# Designing a minibinder against a NUMOD4 motif protein

The target was a NUMOD4 motif family protein from Mycobacteroides abscessus, or possibly one domain of it. Its site was a patch of strands and loops, rich in aromatic side chains and bordered by charged ones.

Target sequence: MEEEVWRFVPGHWRYFVSSQGQVYSFRTKRILKPDVVSGRYPRVDLDGKQTVKVHHLVAAAFLGPRPEGALVLHRDDDATNNTLDNIY

Starting binder, a helical protein of 93 residues: NRRLAFKLMRKIGDVIHLGDGDEENRPVYIEKLELASEWINKMARSKDEKTRLRLFKIIADALKSLIKLAKGEVTPEDVEKVFAEAGEKVRRQ

Co-folded model of the target and the binder:
């Protein structure tokens, strides 16, 4: 069963993000490797100018806009598990 | 299997690269690439292999029209017609 879905990153049409938390660069044709620092959320660099948390990209692409100040949370409290099913 | 989706994503990358120099038609590229991305997801959700292969062909052919637009070989009207026909075929899948 194929469950992985891809969408353009809002505001960054040169990138896809998947329902499994993968970020793809159309320029380099590669999956980005997130920067993972202990105690912090995984991040990717977009266009060499903006560092963005992966779970925020998943939420923006699949769950739509949210009220200012609303949090993006992990159901299992694992900051590295950025699958759509784990994001709320 | 992700192979068909990645093949189409590579073609989208070609469209983006070539279309960067065609600012006049930027709204066309954006609109049609969004449609193509939704069709890729329909293809990925399909459990029938024949349906996936038909969708792959439909999407690939539609993306070729954007490559041609970026090269100045077709008009935006030609692309609109191609995508309208492709959309009809996608809905039937």

All structures, and every gain or loss described here, were computed rather than measured. Each step made three substitutions in the binder and was compared with the baseline, the best design up to that point.

## The aromatic face and its rim

Phe6Ile+Met9Glu+Arg10Gln was predicted to give a greatly impaired binder. Binder Phe6 had rested on target Trp6, Tyr24 and Ile31, and Met9 on target Trp6, Phe16, Tyr24 and Phe26. Isoleucine made no lasting contact, glutamate kept only Phe16, and binder positions 10 and 14 both left target Lys29. A shorter side chain and a charge probably suited this nonpolar surface poorly.

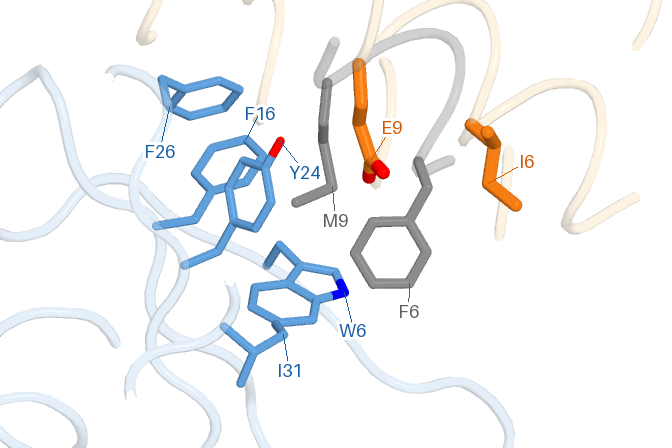
Met9Glu and Phe6Ile, with old side chains in gray, new ones in orange, and target Trp6, Phe16, Tyr24, Phe26 and Ile31 in blue. These views use one predicted model apiece and draw its polar contacts as dashes; the text counts only contacts that most of the models share.

Under Gly19Ala+Ile30Gln+Lys71Arg, predicted affinity moved upward, and all three substitutions entered the baseline. In helix 2, Gln30 lay against target Trp13 as isoleucine had. Ala19 in helix 1 newly grazed the same ring, while position 71 stayed clear of the target. These small differences did not explain the gain.

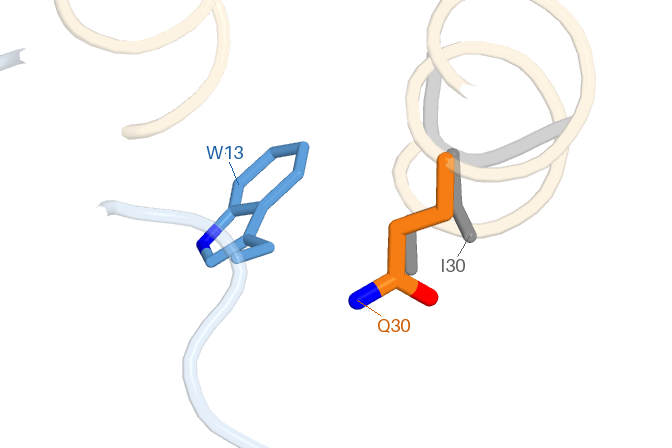
Ile30Gln beside target Trp13.

The Phe6His+Gly13Trp+Tyr29Trp change seemed to hurt predicted binding badly. Where binder Gly13 had only brushed target Phe26, tryptophan reached Arg14, Phe26 and Arg27. However, binder His6 lost the phenylalanine's contacts, Trp29 left target Trp13, and Met9 slipped off target Trp6 and Tyr24. The new packing apparently could not replace the old.

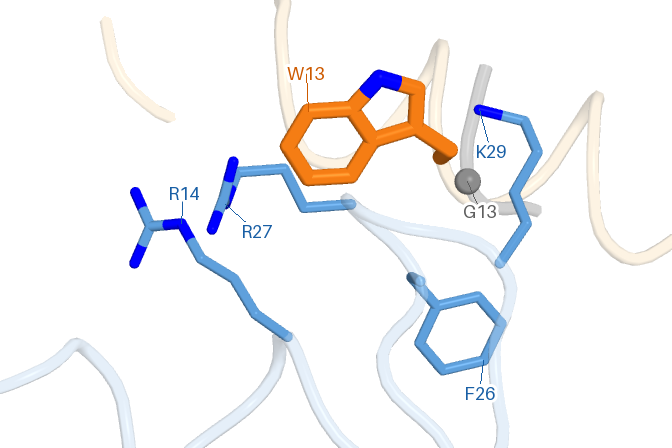
Gly13Trp with target Arg14, Phe26, Arg27 and Lys29.

Asp14Glu+Asp20Pro+Lys47Glu was likely a major setback in the model. Both aspartates in helix 1 had formed salt bridges, Asp14 with target Lys29 and Asp20 with target Arg14, and neither replacement held its partner. Proline may also have disturbed the helix, since binder Ile16 and Tyr29 came away from target Trp13. Position 47 lost only a faint touch on target Met1.

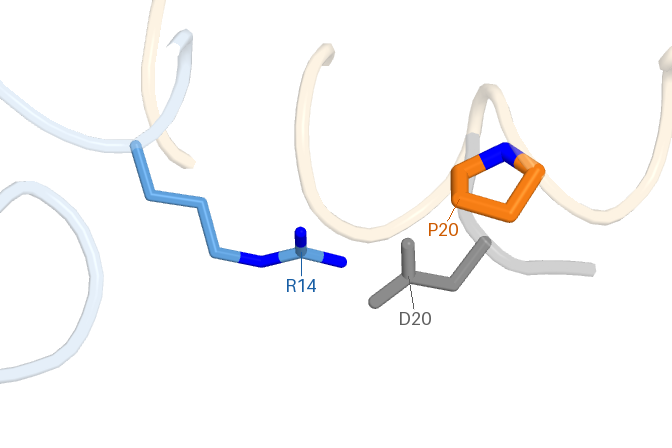
Asp20Pro beside target Arg14.

## The strand edge and the flanking loops

For Gly13Ala+Glu38Arg+Asn41Gln, the computed verdict was an impaired binder. Asn41 in helix 2 had hydrogen-bonded to the backbone of target Trp6. The longer glutamine stayed against target Val5 but bonded to Arg7 instead, so losing the backbone bond may have been costly. Binder Ala13 met target Phe26 and Lys29, while Arg38 found no steady partner.

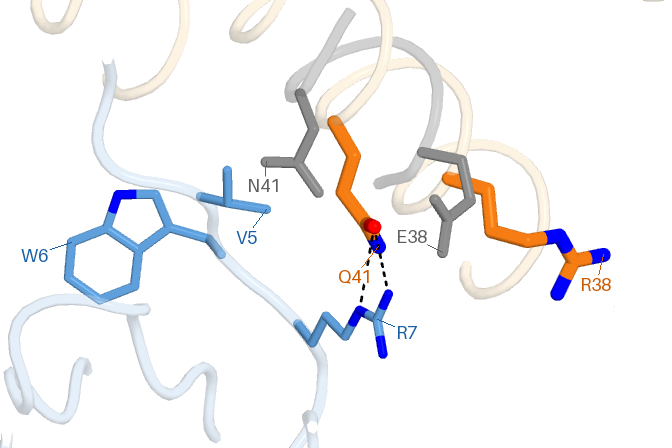
Asn41Gln and Glu38Arg near target Val5, Trp6 and Arg7.

With Phe6Val+Glu38Asp+Lys47Glu, modelled affinity fell sharply. Like isoleucine, valine failed to fill the binder's place against target Trp6, Tyr24 and Ile31. The salt bridges from binder Arg2 to target Glu4 and binder Asp14 to target Lys29 also disappeared. Because positions 38 and 47 had contributed little contact, the missing ring was the likeliest cause.

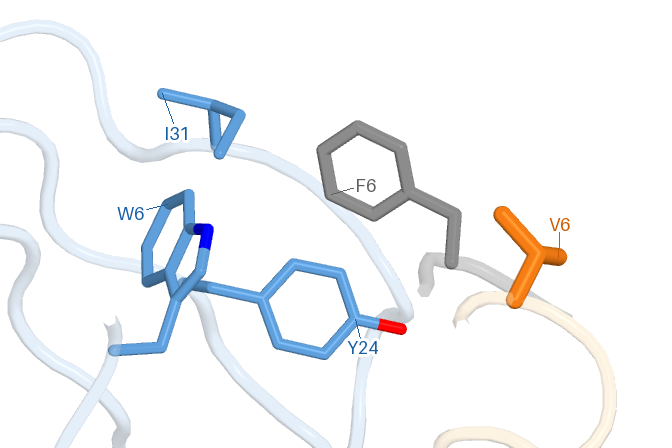
Phe6Val with target Trp6, Tyr24 and Ile31.

Ile16Ser+Asp20Ala+Gln30Val appeared to do serious harm to predicted binding, and no reliable complex emerged. In the baseline, binder Ile16 had covered target Trp13 and Phe26, Asp20 had paired with target Arg14, and Gln30 had touched target Trp13. Removing nonpolar bulk and a charge together plausibly loosened the hold on these loops.

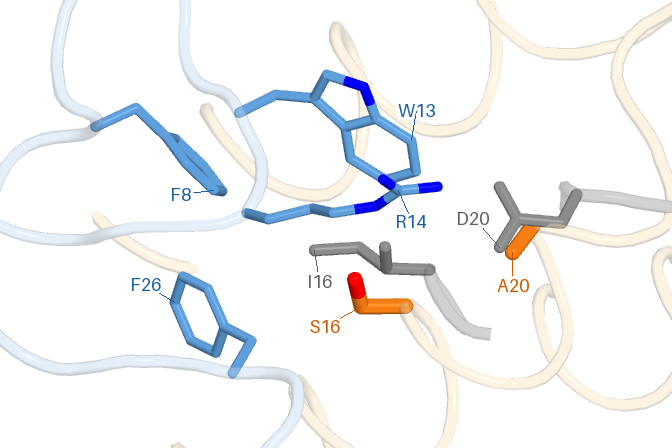
Ile16Ser and Asp20Ala near target Phe8, Trp13, Arg14 and Phe26.

Gly13Phe+Tyr29Phe+Ala44Tyr was predicted to be a severe setback, again without a dependable binding geometry. Large rings replaced binder Gly13, close to target Phe26, and Ala44, close to target Glu3 and Glu4. Crowding was one possible explanation, although binder residue 29, previously against target Trp13, had also lost its hydroxyl.

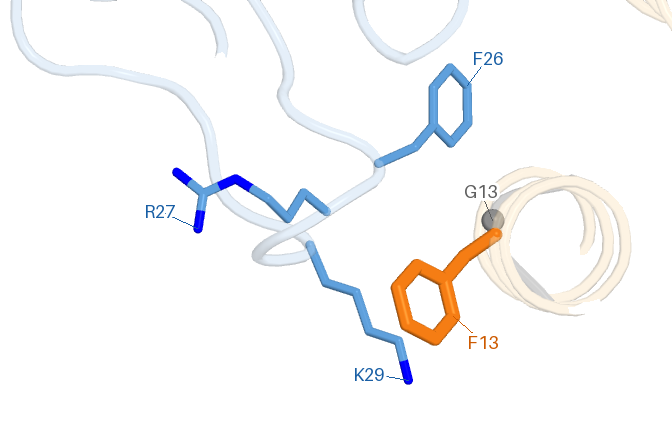
Gly13Phe near target Phe26, Arg27 and Lys29.

The Phe6Glu+Ile16Val+Asp20Gln variant was judged a much weaker binder in the prediction, and its placement was uncertain. It put a charge where the binder had faced target Trp6, shortened the side chain between target Trp13 and Phe26, and neutralized the partner of target Arg14. Any of these could have contributed.

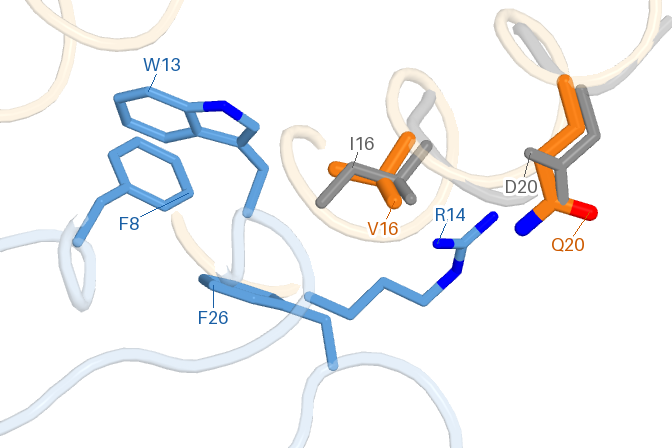
Ile16Val and Asp20Gln near target Phe8, Trp13, Arg14 and Phe26.

Under Phe6Leu+Arg10Leu+Lys47Glu, computed affinity dropped steeply. Binder Leu10 still lay against target Lys29, but Leu6 made no stable contact and Met9 lost target Trp6. The salt bridge from binder Asp14 also broke. Hydrophobicity alone thus seemed insufficient at position 6, where a broad, flat ring may fit best.

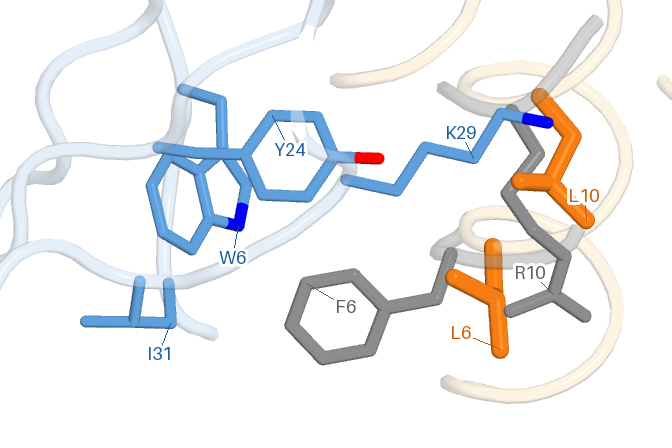
Phe6Leu and Arg10Leu with target Trp6, Tyr24, Lys29 and Ile31.

The Asp20Trp+Asn41Val+Ala44Asn change seemed very damaging to predicted binding, leaving no trustworthy model of the complex. Tryptophan could not supply the charge that had paired with target Arg14, nor valine the side-chain hydrogen bond to the backbone of target Trp6. Two separate polar anchors were therefore removed, while the effect of Asn44 remained unclear.

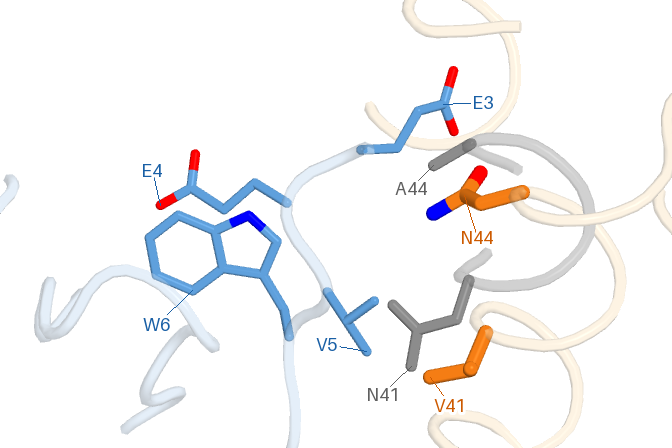
Asn41Val and Ala44Asn near target Glu3, Glu4, Val5 and Trp6.

Arg2Lys+Gly13Thr+Glu34His was expected to be a large loss. Although still positive, binder Lys2 did not retain the salt bridge to target Glu4. Binder Thr13 met target Lys29, and His34 only skimmed target Phe8, on which glutamate had rested. The unchanged binder Phe6 lost all its partners, suggesting that helix 1 had been unseated.

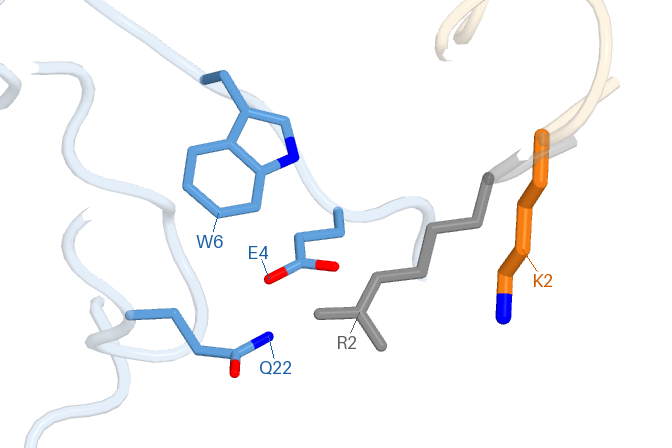
Arg2Lys near target Glu4, Trp6 and Gln22.

## The centre of the interface

For Met9Arg+Arg10Ala+His17Asn, the predicted verdict was a strongly impaired binder. Arg9 kept target Trp6 and Phe16 but not Tyr24 or Phe26, and binder Phe6 came off target Trp6 and Tyr24. Ala10 left target Lys29, while position 17 made no steady contact before or after. Arginine's charged tip probably suited the aromatic cluster less well than methionine had.

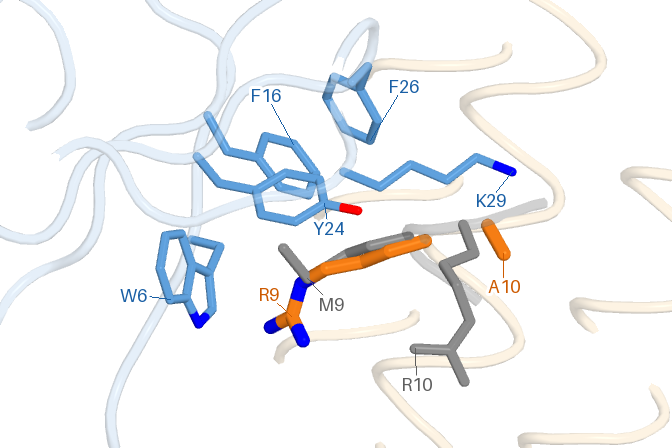
Met9Arg and Arg10Ala with target Trp6, Phe16, Tyr24, Phe26 and Lys29.

With Ser37Ala+Leu55Ile+Val79Ala, modelled affinity rose, and this variant became the baseline. Binder Ala37 sat against target Phe8 and Phe16 just as serine had. Removing a hydroxyl from between nonpolar rings may have helped, and alanine also favors helices. Positions 55 and 79, in helices 3 and 4, lay outside the interface, but their contribution could not be excluded.

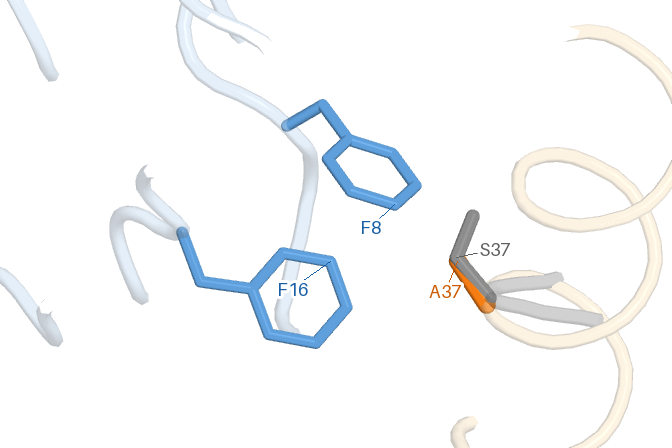
Ser37Ala against target Phe8 and Phe16.

Phe6Met+Met9Ser+Gly13Asn seemed to hurt predicted affinity greatly. Binder Met6 held none of the phenylalanine's partners. Ser9 hydrogen-bonded to target Tyr24 and touched Phe26 but no longer reached Trp6 or Phe16, while binder Asn13 also lay on target Phe26. The salt bridges to target Glu4 and Lys29 vanished. A new hydrogen bond was apparently poor compensation for so much packing.

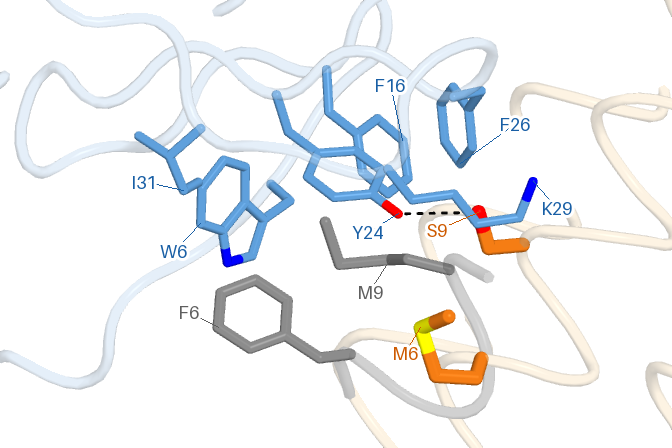
Met9Ser and Phe6Met with target Trp6, Phe16, Tyr24, Phe26, Lys29 and Ile31.

Ile12Tyr+Ile16Leu+Tyr29Phe was likely a heavy setback, according to the prediction. Binder Tyr12 kept target Phe26 and added Phe8 and a bond to the Trp13 backbone. Binder Leu16 traded target Phe26 for Arg27, and Phe29 left target Trp13. The whole binder shifted, perhaps to accommodate the larger residue 12, and its Phe6 lost target Trp6 and Ile31.

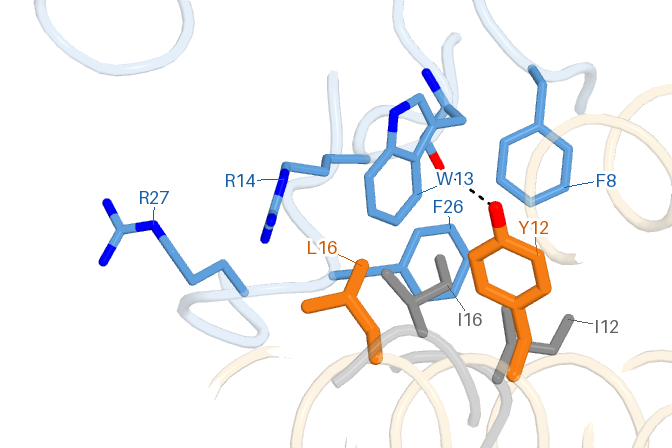
Ile16Leu and Ile12Tyr with target Phe8, Trp13, Arg14, Phe26 and Arg27.

The computed verdict on Gly13Leu+Leu33Glu+Ala37Phe was a far poorer binder, with no well-defined placement on the target. Glutamate introduced a charge where binder Leu33 had packed against target Phe8 and Trp13. Positions 13 and 37 both gained bulk close to target rings, where there may have been little room.

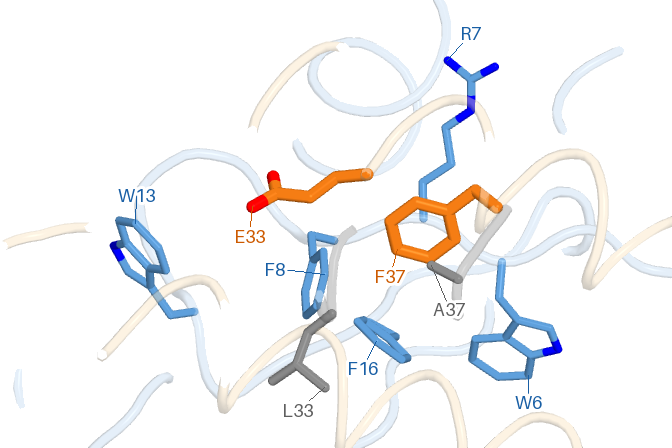
Ala37Phe and Leu33Glu near target Trp6, Arg7, Phe8, Trp13 and Phe16.

## The polar margins and neighboring rings

Under Asp20Asn+Glu34Asp+Asn41Arg, predicted affinity fell a long way. Binder Asn20 made a hydrogen bond to target Arg14 in place of the salt bridge, and the shorter Asp34 scarcely reached target Phe8. Binder Arg41 preserved the bond to the target Trp6 backbone but brought positive charge near target Arg7. Poorer electrostatics on both sides offered a plausible explanation.

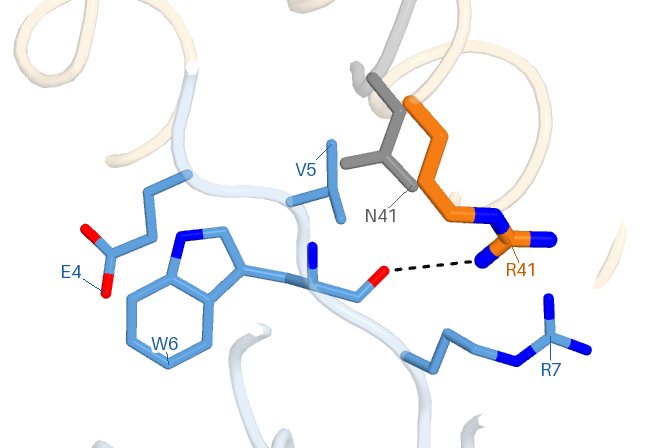
Asn41Arg with target Glu4, Val5, Trp6 and Arg7.

The Ile12Val+Tyr29Phe+Glu34Pro change seemed to weaken predicted binding. Binder Val12 and Pro34 kept their respective contacts with target Phe26 and Phe8. However, binder Phe29 again failed to hold target Trp13, and Ile16 lost target Arg14. The missing tyrosine hydroxyl may have mattered, as may a proline within helix 2.

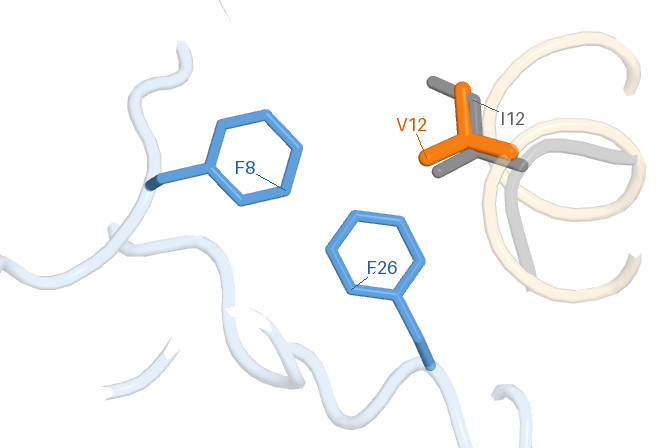
Ile12Val with target Phe8 and Phe26.

## The resulting interface

The best design carried Gly19Ala+Ile30Gln+Ser37Ala+Leu55Ile+Lys71Arg+Val79Ala. It was predicted to bind far better than the starting design, through a confidently modelled interface with essentially the same contacts.

Final sequence: NRRLAFKLMRKIGDVIHLADGDEENRPVYQEKLELAAEWINKMARSKDEKTRLRIFKIIADALKSLIKLARGEVTPEDAEKVFAEAGEKVRRQ

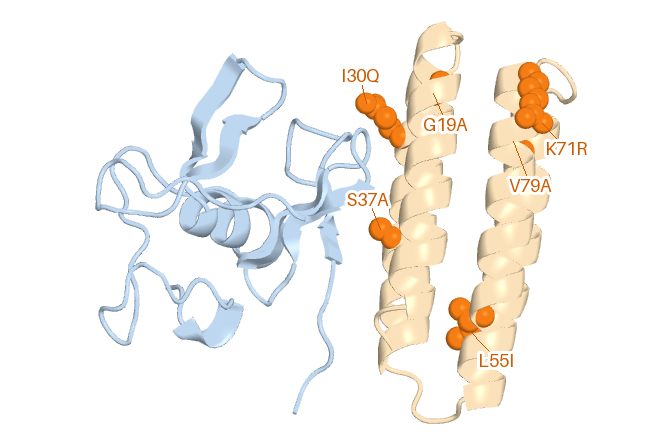
The final complex, with the target in pale blue, the binder in pale orange, and side chains that differ from the start as orange spheres.

Because substitutions always came in groups, the preferences at individual positions remained inferences. The predictions favored closely fitted nonpolar side chains over the target's aromatic surface: binder Phe6 against target Trp6, Tyr24 and Ile31, and Met9 among target Trp6, Phe16, Tyr24 and Phe26. Binder Ile12, Ile16, Tyr29 and Leu33 extended this cover across target Phe26, Trp13 and Phe8. Small residues were preferred at close approaches, with glycine at binder position 13 and alanine at 37, while position 30 accepted glutamine.

Around the rim, the predictions favored binder Arg2 opposite target Glu4, Asp14 opposite target Lys29, Asp20 opposite target Arg14, and a short, neutral Asn41 bonding to the target Trp6 backbone. They argued against replacing the binder's phenylalanine at position 6, placing charges at 9 or 33, adding bulk at 12, 13 or 37, and giving up the negative charge at 20.